# Reading an antibody interface, swap by swap

The target is a fibronectin type-III domain-containing protein from Bacilli: MLKLHPNAPQKPAIPTNLTGTTTVTQANLTWDDAAGATNYSIYRDGEKVGDSAIASYKDTNLTADTEYSYQVTATNESGESDKSTELKLKTSAGSGK

The starting binder is an antibody Fv: VH: QVQLQQSGAELARPGASVKLSCKASGYDFTFSIMQWLKQRPGQGLEWIGAIYPGNGRTKFTQKFKDKATLTADKSSTTAYMQLSSLASEDSAVYYCARGEGGTLNLAYWGQGTTLTVSS VL: QAVVTQESALTTSPGETVTLTCRSSTGAKITGNNVNWVQEKPDHLFTGLIGGNNNRFPGVPARFSGSLIGDKAALIITGAQTEDEAIYFCALRYTAPQVFGGGTKLTVL

Predicted complex (target, then binder):
């Protein structure tokens, strides 16, 4: 909730509590809703890979047994927040048959 | 093949509620955002809201926050939208749509459900 | 005044290149990763065409492409076909995750 002028444009708050789980080729991310957010941008290893209206995201087509670094931002009509703290996740090992 | 099969046409009275469904198949329903859209006759599209079935979280355009309730049943891979306190302006075709690869994109659409609110 | 503005109607012929545009009347900048293009054919048949960084969705014909031209998003149909006759909507990220234009009725004759 805005503490100051209700009509002042403000970028959203930075997302917090980014967490996730992985499979062999996917990462499933969740975080806390950010005040003022219309949607979120998801970054993997510094590059934007997607967006979401909801504080959750599934990343796909990942490589098995590989570490990835995730951050999220919140966006609205006034701009994009700073990136969240980094979450490192490692996909499961694939079966080499 | 991604398919979104919506429930049939609805006729309702002012002040009533209606629950529309969107049965999904051909993808991982639990971890893909489902979006809902409204099209009034002869007019464009409005974004109502979305749900992430994996945790039930939702987001709405401000106009629809008190009009629509979104839920999802993971076991039947079906998303639902309940519209309350129906009025004539709620007469429209309603669509579910999902992104490709879990994104907010509007890649795959249901066939639409026509709602008529008449007194 | 609509927040997202599109041409109301355009006419083209088979084999011609046609460009449909989409802009924000509020001055918000358009980037390739916040634009969706969708097609509506008769009887409320909606199909997504383009999203993300101007990428075609799977199964969308290669004649459809997305681009940015100045302060506008553009949908380019290179070699229009008669089955491309439809209404085309763009959607932008703004006060909602999708804010739609009014749609462009494309006639192909």
């Amino acid at each position: 909730m805005l503490k100051l002028h209700p009509n002042a444009p403000q970028k959203p708050a930075i997302p917090t509590n980014l967490t996730g789980t992985t499979t062999v080729t996917q990462a499933n991310l969740t975080w806390d809703d950010a005040a003022g957010a219309t949607n979120y941008s998801i970054y993997r290893d510094g590059e934007k890979v997607g967006d979401s209206a909801i504080a959750s995201y599934k990343d796909t087509n990942l490589t098995a047994d590989t570490e990835y670094s995730y951050q999220v931002t919140a966006t609205n009509e006034s701009g994009e927040s700073d990136k969240s703290t980094e979450l490192k996740l490692k996909t499961s090992a694939g079966s080499g048959k | 093949q991604v398919q979104l099969q919506q429930s049939g046409a609805e006729l309702a009275r002012p002040g009533a509620s209606v629950k529309l469904s969107c049965k999904a198949s051909g993808y991982d329903f639990t971890f893909s955002i489902m979006q809902w859209l409204k099209q009034r006759p002869g007019q464009g599209l409005e974004w109502i809201g979305a749900i992430y079935p994996g945790n039930g979280r939702t987001k709405f355009t401000q106009k629809f926050k008190d009009k629509a309730t979104l839920t999802a049943d993971k076991s039947s891979t079906t998303a639902y939208m309940q519209l309350s306190s129906l009025a004539s302006e709620d007469s429209a075709v309603y669509y579910c749509a999902r992104g490709e690869g879990g994104t907010l994109n509007l890649a795959y659409w249901g066939q639409g459900t026509t709602l008529t609110v008449s007194s | 005044q609509a927040v997202v503005t599109q041409e109301s109607a355009l006419t083209t012929s088979p084999g011609e290149t046609v460009t449909l545009t989409c802009r924000s009347s509020t001055g918000a900048k358009i980037t390739g990763n916040n634009v969706n293009w969708v097609q509506e054919k008769p009887d409320h048949l909606f199909t997504g065409l383009i999203g993300g960084n101007n990428n075609r969705f799977p199964g969308v014909p290669a004649r459809f492409s997305g681009s940015l031209i100045g302060d506008k998003a553009a949908l380019i149909i290179t070699g229009a076909q008669t089955e491309d006759e439809a209404i085309y909507f763009c959607a932008l990220r703004y006060t909602a995750p999708q804010v739609f234009g009014g749609g462009t009725k494309l006639t192909v004759l």

The site centres on target residues Asp51 to Lys58, flanked by Asn28, Trp31, Thr38 and Glu77. It offers a small hydrophobic patch, Ala53 and Ile54, amid polar groups. Binder residues are labelled heavy or light, and numbering is sequential along each chain. All structures and outcomes are computed, so experiments might show something different.

## Serine in place of light Thr95 and light Ala96

What are these swaps likely to do to binding?

Prediction: Likely diminish it. Light Thr95 rests against target Glu77, which serine, a methyl group smaller, only grazes. Light position 96 still brushes target Thr38. These small differences do not clearly explain the decline.

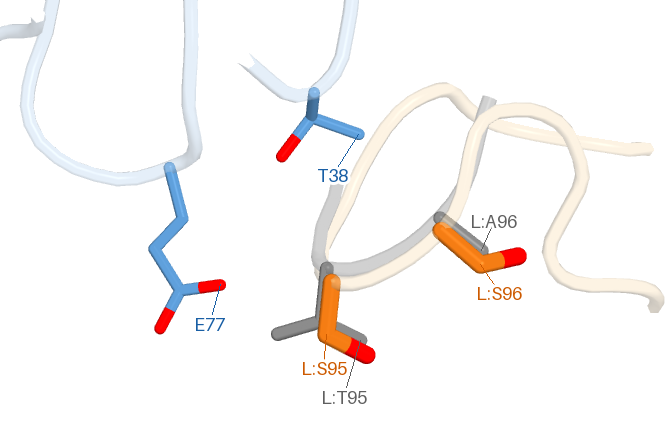
Serines at light 95 and 96 near target Thr38 and Glu77, with old side chains gray, new ones orange and target residues blue. Each close-up shows one of several predicted models, with close polar atoms joined by dashes; the discussion ignores those that don't recur across predictions.

## Tryptophan in place of heavy Arg57, phenylalanine in place of light Tyr94

Is binding enhanced in this mutant?

Prediction: No, greatly diminished. Tryptophan keeps arginine's contact with target Ile54 but not its hydrogen bond to the Trp31 backbone, and phenylalanine loosens contact with target Glu77. The binder shifts, perhaps to accommodate tryptophan's bulk, and heavy Tyr52 and Asn55 lose their hold on target Ser56.

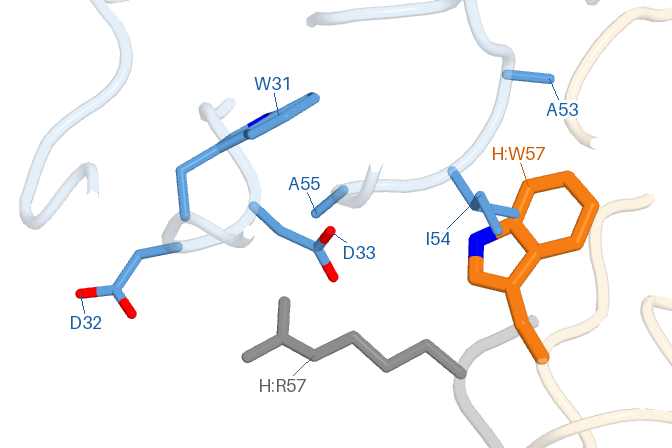
Tryptophan at heavy 57 near target Trp31 and Ile54.

## Tryptophan in place of heavy Ser32, asparagine in place of heavy Tyr52

Would this mutant be preferred over the best design so far?

Prediction: No, the starting design binds far better. Heavy Tyr52 lies against target Ile54 and Ser56, whereas asparagine only hydrogen-bonds to Ser56. Losing the ring may be costly, though tryptophan, which like the serine makes no steady contact, could also disturb its loop.

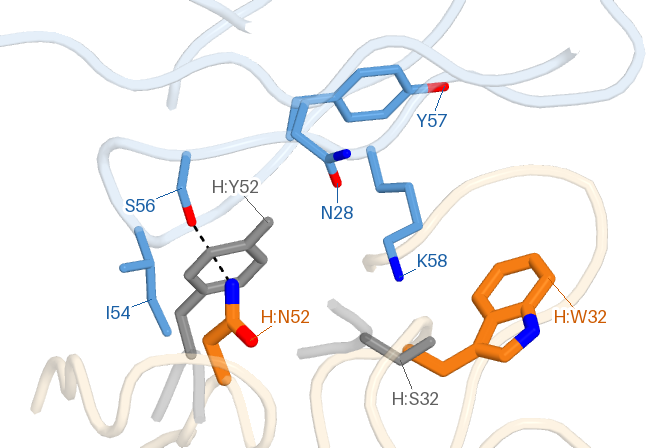
Asparagine at heavy 52 and tryptophan at heavy 32, with target Ile54, Ser56 and Lys58.

## Tyrosine in place of heavy Asn55 and heavy Arg57

How would these swaps change the interaction?

Prediction: They would weaken it greatly. The original residues hydrogen-bond to target Ser56 and the Trp31 backbone. Two rings may crowd this spot, but no reliable binding arrangement emerges to confirm that.

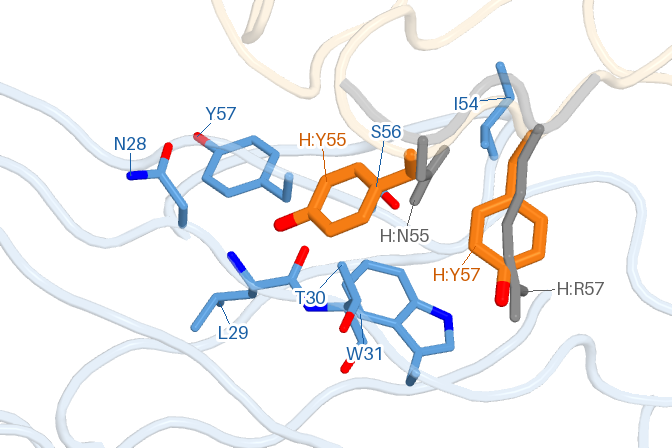
Tyrosines at heavy 55 and 57, overlaid on the earlier pose near target Trp31 and Ser56.

## Tyrosine in place of heavy Ser32, phenylalanine in place of light Ala96

Do these swaps hurt binding?

Prediction: Yes, badly. Phenylalanine presses on target Thr38, which alanine only brushes, but light Pro97 loses its packing against target Thr38 and Ala53. The new ring may displace its neighbour. Heavy position 32 still lacks a steady contact, so any effect there is probably indirect.

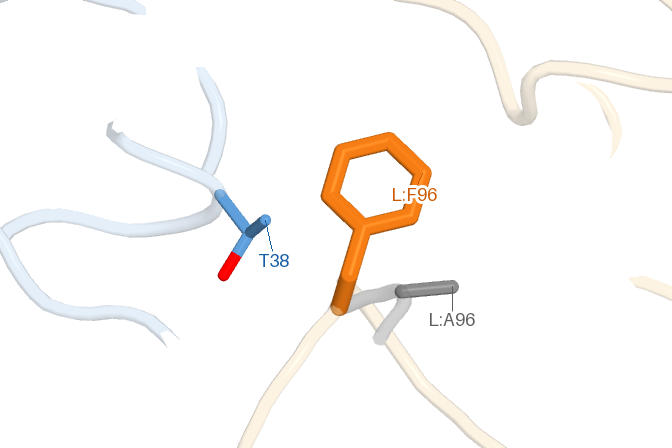
Phenylalanine at light 96 beside target Thr38.

## Lysine in place of heavy Arg57, glycine in place of light Ala96

Do these swaps strengthen the binder's hold?

Prediction: No, binding gets much weaker. Lysine retains the bond to target Trp31, and glycine still skims target Thr38. Yet the binder moves, gaining some contacts while losing others, including heavy Lys59's bond to target Ala37. The contacts give no clear cause.

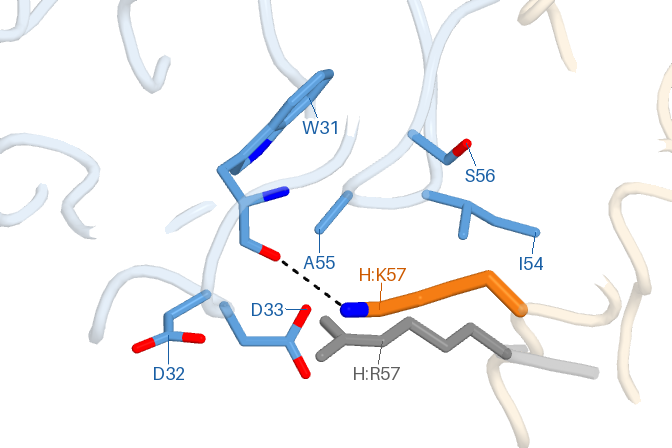
Lysine at heavy 57 near target Trp31, Ile54 and Ser56.

## Lysine in place of heavy Thr103, glutamine in place of light Asn33

What is this pair likely to do to binding?

Prediction: Likely diminish it sharply. Despite its positive charge, lysine only grazes target Asp51, as threonine does. Glutamine gives up asparagine's contact with target Lys48. Contacts also change elsewhere, and neither swap can be singled out.

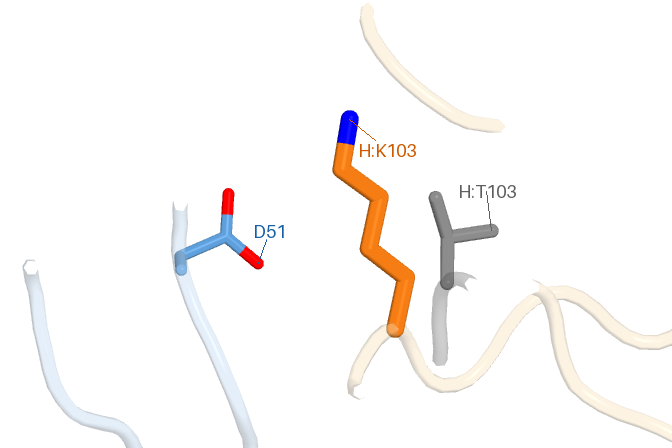
Lysine at heavy 103 near target Asp51, with the old binder overlaid on the new pose.

## Serine in place of heavy Ala50, lysine in place of heavy Arg57

Is binding enhanced by these swaps?

Prediction: No, greatly diminished. Alanine sits at the edge of target Ile54, while arginine lies against it and bonds to target Trp31. Both swaps are chemically mild, yet the mutant cannot be placed reliably, leaving the drop unexplained.

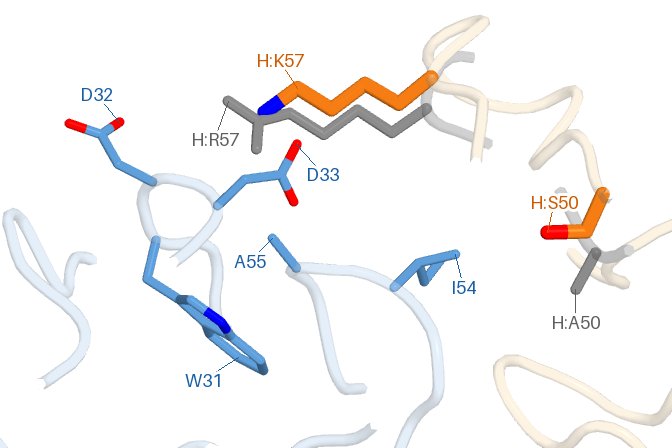
Serine at heavy 50 and lysine at heavy 57, with target Trp31 and Ile54.

## Glutamate in place of heavy Phe31, methionine in place of heavy Lys59

Would this mutant be preferred for engaging the target?

Prediction: No, the best design so far binds much better. Phenylalanine covers target Asn28 and Lys58, and lysine donates a hydrogen bond to the target's Ala37 backbone. The mutant's placement is uncertain, but glutamate lacks the ring and methionine the donor, and either loss could matter.

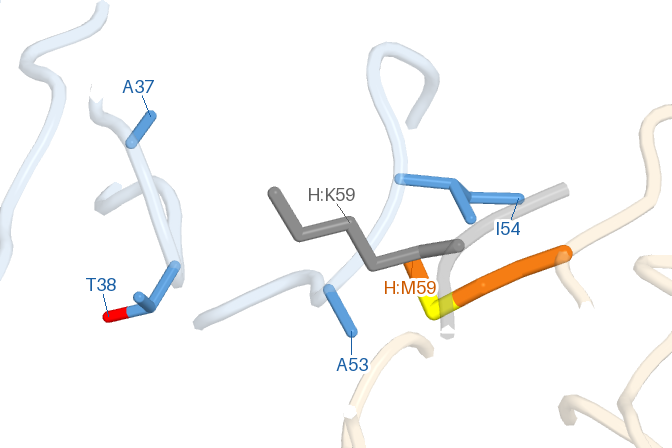
Methionine at heavy 59 with target Ala37, Thr38 and Ala53.

## Glutamine in place of heavy Asn55, phenylalanine in place of heavy Leu104

How would this pair change the interaction?

Prediction: It would weaken it severely. Asparagine bonds to target Ser56, while leucine nestles against target Asp51, Ser52 and Ala53. Larger replacements may not fit, although there is no trustworthy pose to check.

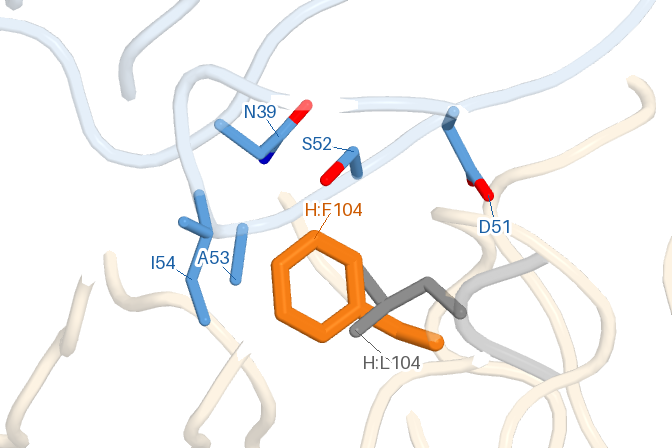
Phenylalanine at heavy 104, overlaid on the earlier pose near target Asp51, Ser52 and Ala53.

## Leucine in place of heavy Ala50, glutamine in place of light Arg93

Does this pair hurt binding?

Prediction: Yes, greatly. Neutral glutamine cannot keep arginine's salt bridge to target Asp51, and leucine, like alanine, makes only glancing contact near target Ile54. The binder shifts, and heavy Tyr52 comes off target Ser56. Lost charge or added bulk could be responsible.

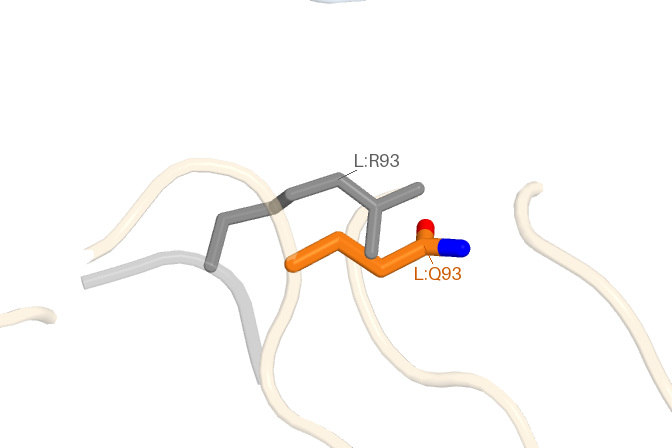
Glutamine at light 93, with the old binder overlaid on the new pose and no target residue close enough to draw.

## Alanine in place of light Val35, serine in place of light Ala96

Does this mutant hold the target more strongly?

Prediction: No, binding stays roughly where it was, and the starting design is kept. Light position 35 has no steady contact either way, and light 96 still brushes target Thr38. Light Thr95 loses its packing on target Glu77 at no evident cost, suggesting that contact is dispensable.

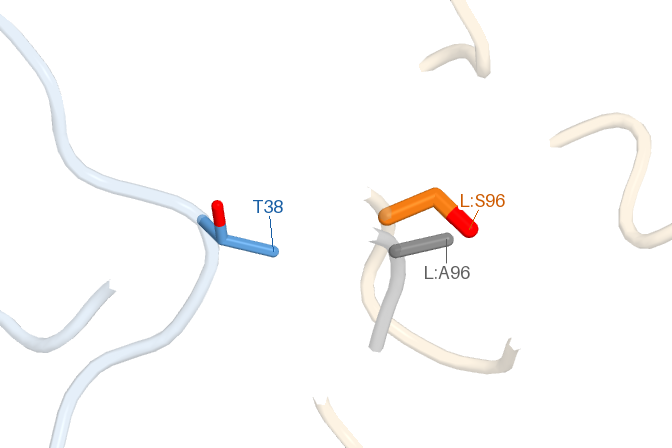
Serine at light 96 beside target Thr38.

## Phenylalanine in place of heavy Gly54, threonine in place of heavy Gly102

What are these swaps likely to do to binding?

Prediction: Likely enhance it, and both are carried forward. Heavy Gly102 only skims target Asp51 and Tyr57. Threonine, offering a hydroxyl and a methyl, fits against target Ser52 and Ile54 and hydrogen-bonds to Ser52 and the Ser56 backbone. Its own backbone pairs with that of target Ala53.

Heavy position 54 has no steady contact before or after, so threonine seems the likelier contributor, though it is not tested alone. The gain comes despite losing the salt bridge from heavy Asp28 to target Lys58.

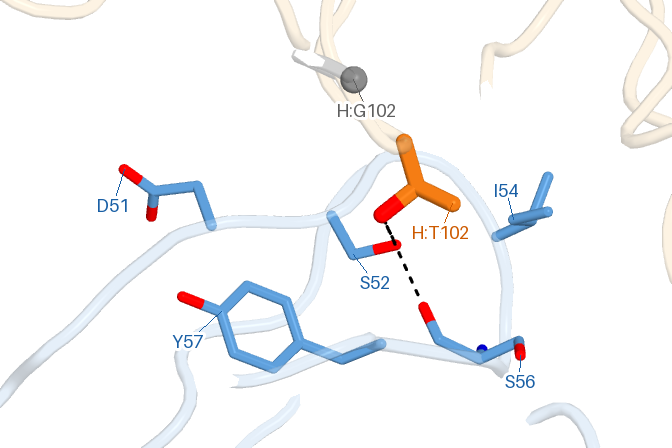
Threonine at heavy 102 near target Ser52, Ile54 and Ser56, with the old binder overlaid on the new pose.

## Threonine in place of heavy Arg57, leucine in place of light Tyr94

Is binding enhanced over the best design so far?

Prediction: Yes, enhanced, and both swaps are kept. Threonine gives up arginine's bond to target Trp31 but lies against Ile54 as well as Ala55. Light Tyr94, by now bonded to target Thr38 and touching Asn39 and Ala53, yields to a leucine with only faint contacts. Heavy Thr102 also loses its bond to target Ser56. A compact fit on the hydrophobic patch may outweigh these losses, but either swap could contribute.

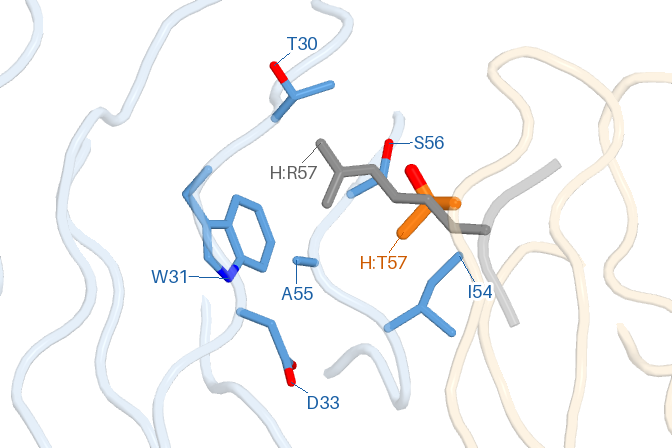
Threonine at heavy 57 near target Trp31, Ile54 and Ala55.

## Valine in place of light Leu94, alanine in place of light Pro97

Would this mutant be preferred for engaging the target?

Prediction: No, the best design so far binds better. Valine stays as peripheral as leucine, while alanine loses proline's contact with target Thr38. Removing the rigid proline may also loosen the loop. Elsewhere, some bonds form, but heavy Lys59 loses its bond to target Ala37.

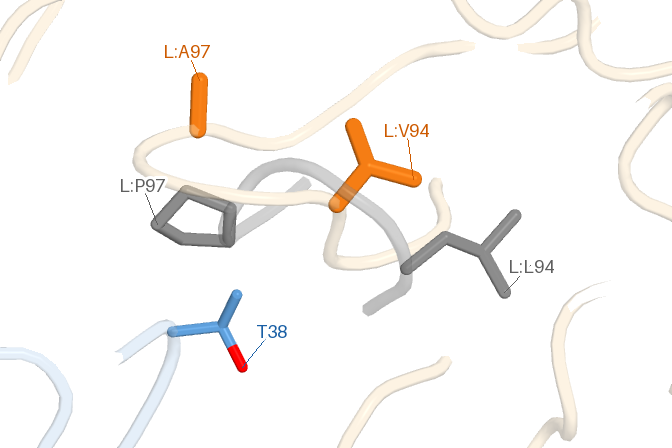
Valine at light 94 and alanine at light 97, with target Thr38.

## Leucine in place of heavy Ile33 and light Arg93

How would these swaps change the interaction?

Prediction: They would weaken it. Heavy position 33 keeps touching target Ile54. Light Arg93 now lies along target Thr38 and Asn39 and hydrogen-bonds to Asn39, whereas leucine preserves only the packing. That bond may matter, as may heavy Lys59 trading its links to target Asp33 and Ala37 for others.

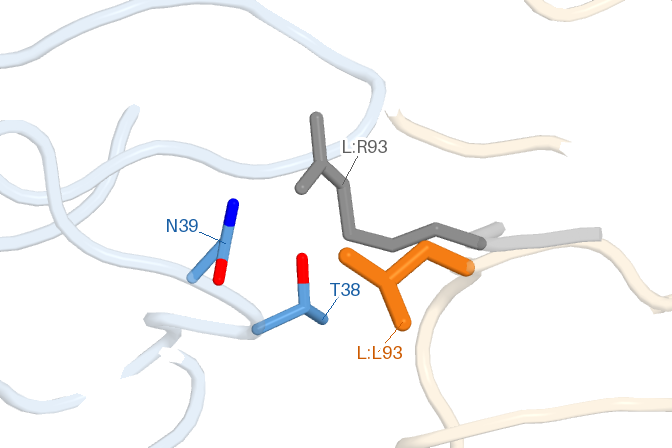
Leucine at light 93 beside target Thr38 and Asn39.

## Valine in place of heavy Phe54, serine in place of light Asn33

Do these swaps hurt binding?

Prediction: Yes, they hurt it. In the best design so far, heavy Phe54 reaches target Asn28 and light Asn33 grazes target Asp51. Neither smaller replacement makes steady contact, which hints that the ring contributes, without isolating its effect.

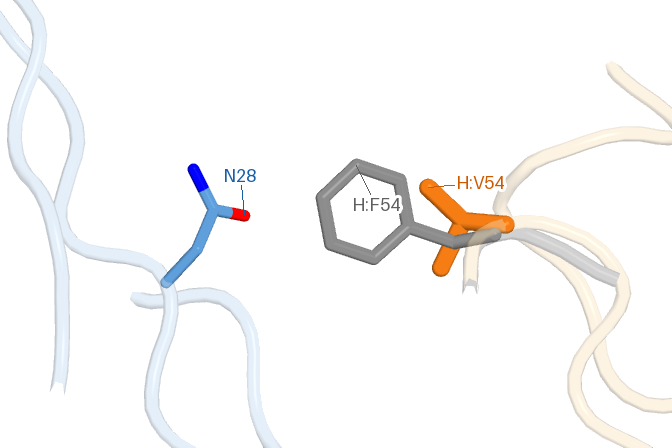
Valine at heavy 54 with target Asn28.

## Threonine in place of heavy Lys59, lysine in place of light Leu94

Does this pair strengthen the binder's hold?

Prediction: No, binding gets much weaker. Heavy Lys59 forms a salt bridge with target Asp33 and bonds to the Ala37 backbone, while light Leu94 hardly meets the target. Short, neutral threonine probably cannot replace those links, though the mutant has no dependable pose to inspect.

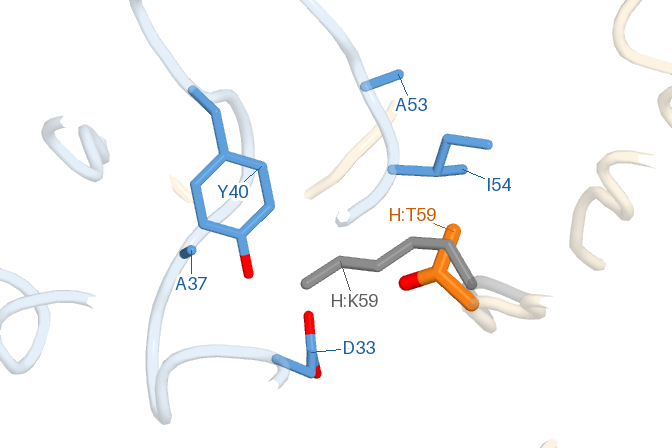
Threonine at heavy 59, overlaid on the earlier pose near target Asp33 and Ala37.

## What this target wants from a binder

The best design overall has phenylalanine in place of heavy Gly54, threonine in place of both heavy Arg57 and heavy Gly102, and leucine in place of light Tyr94. It is predicted to bind far better than the start, with a confidently modelled interface.

Its sequence is: VH: QVQLQQSGAELARPGASVKLSCKASGYDFTFSIMQWLKQRPGQGLEWIGAIYPFNGTTKFTQKFKDKATLTADKSSTTAYMQLSSLASEDSAVYYCARGEGTTLNLAYWGQGTTLTVSS VL: QAVVTQESALTTSPGETVTLTCRSSTGAKITGNNVNWVQEKPDHLFTGLIGGNNNRFPGVPARFSGSLIGDKAALIITGAQTEDEAIYFCALRLTAPQVFGGGTKLTVL

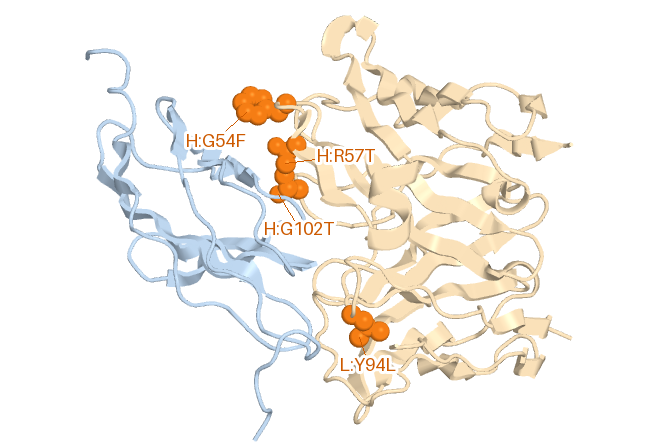
The final complex, with the target pale blue, the binder pale orange and the changed side chains as orange spheres.

The predictions favor close packing around target Ala53 and Ile54, supplied by hydrophobic heavy Ile33 and Leu104, aromatic heavy Tyr52, and compact threonines at heavy 57 and 102. Rings at heavy 31 and 54 extend the contact to target Lys58 and Asn28.

They also favor well-placed polar partners: heavy Thr102 for target Ser52 and the Ala53 backbone, heavy Asn55 for target Ser56, long, positive heavy Lys59 for target Asp33 and Ala37, and light Arg93 for target Asn39. Light Pro97 adds a rigid contact with target Thr38.

They disfavor mutants with aromatic rings at heavy 32 or 57, replacements at heavy 50 or 55, or the loss of heavy Lys59, light Arg93 or light Pro97. Because every mutant carries two swaps, these preferences are firmer for the pairs than for any single position.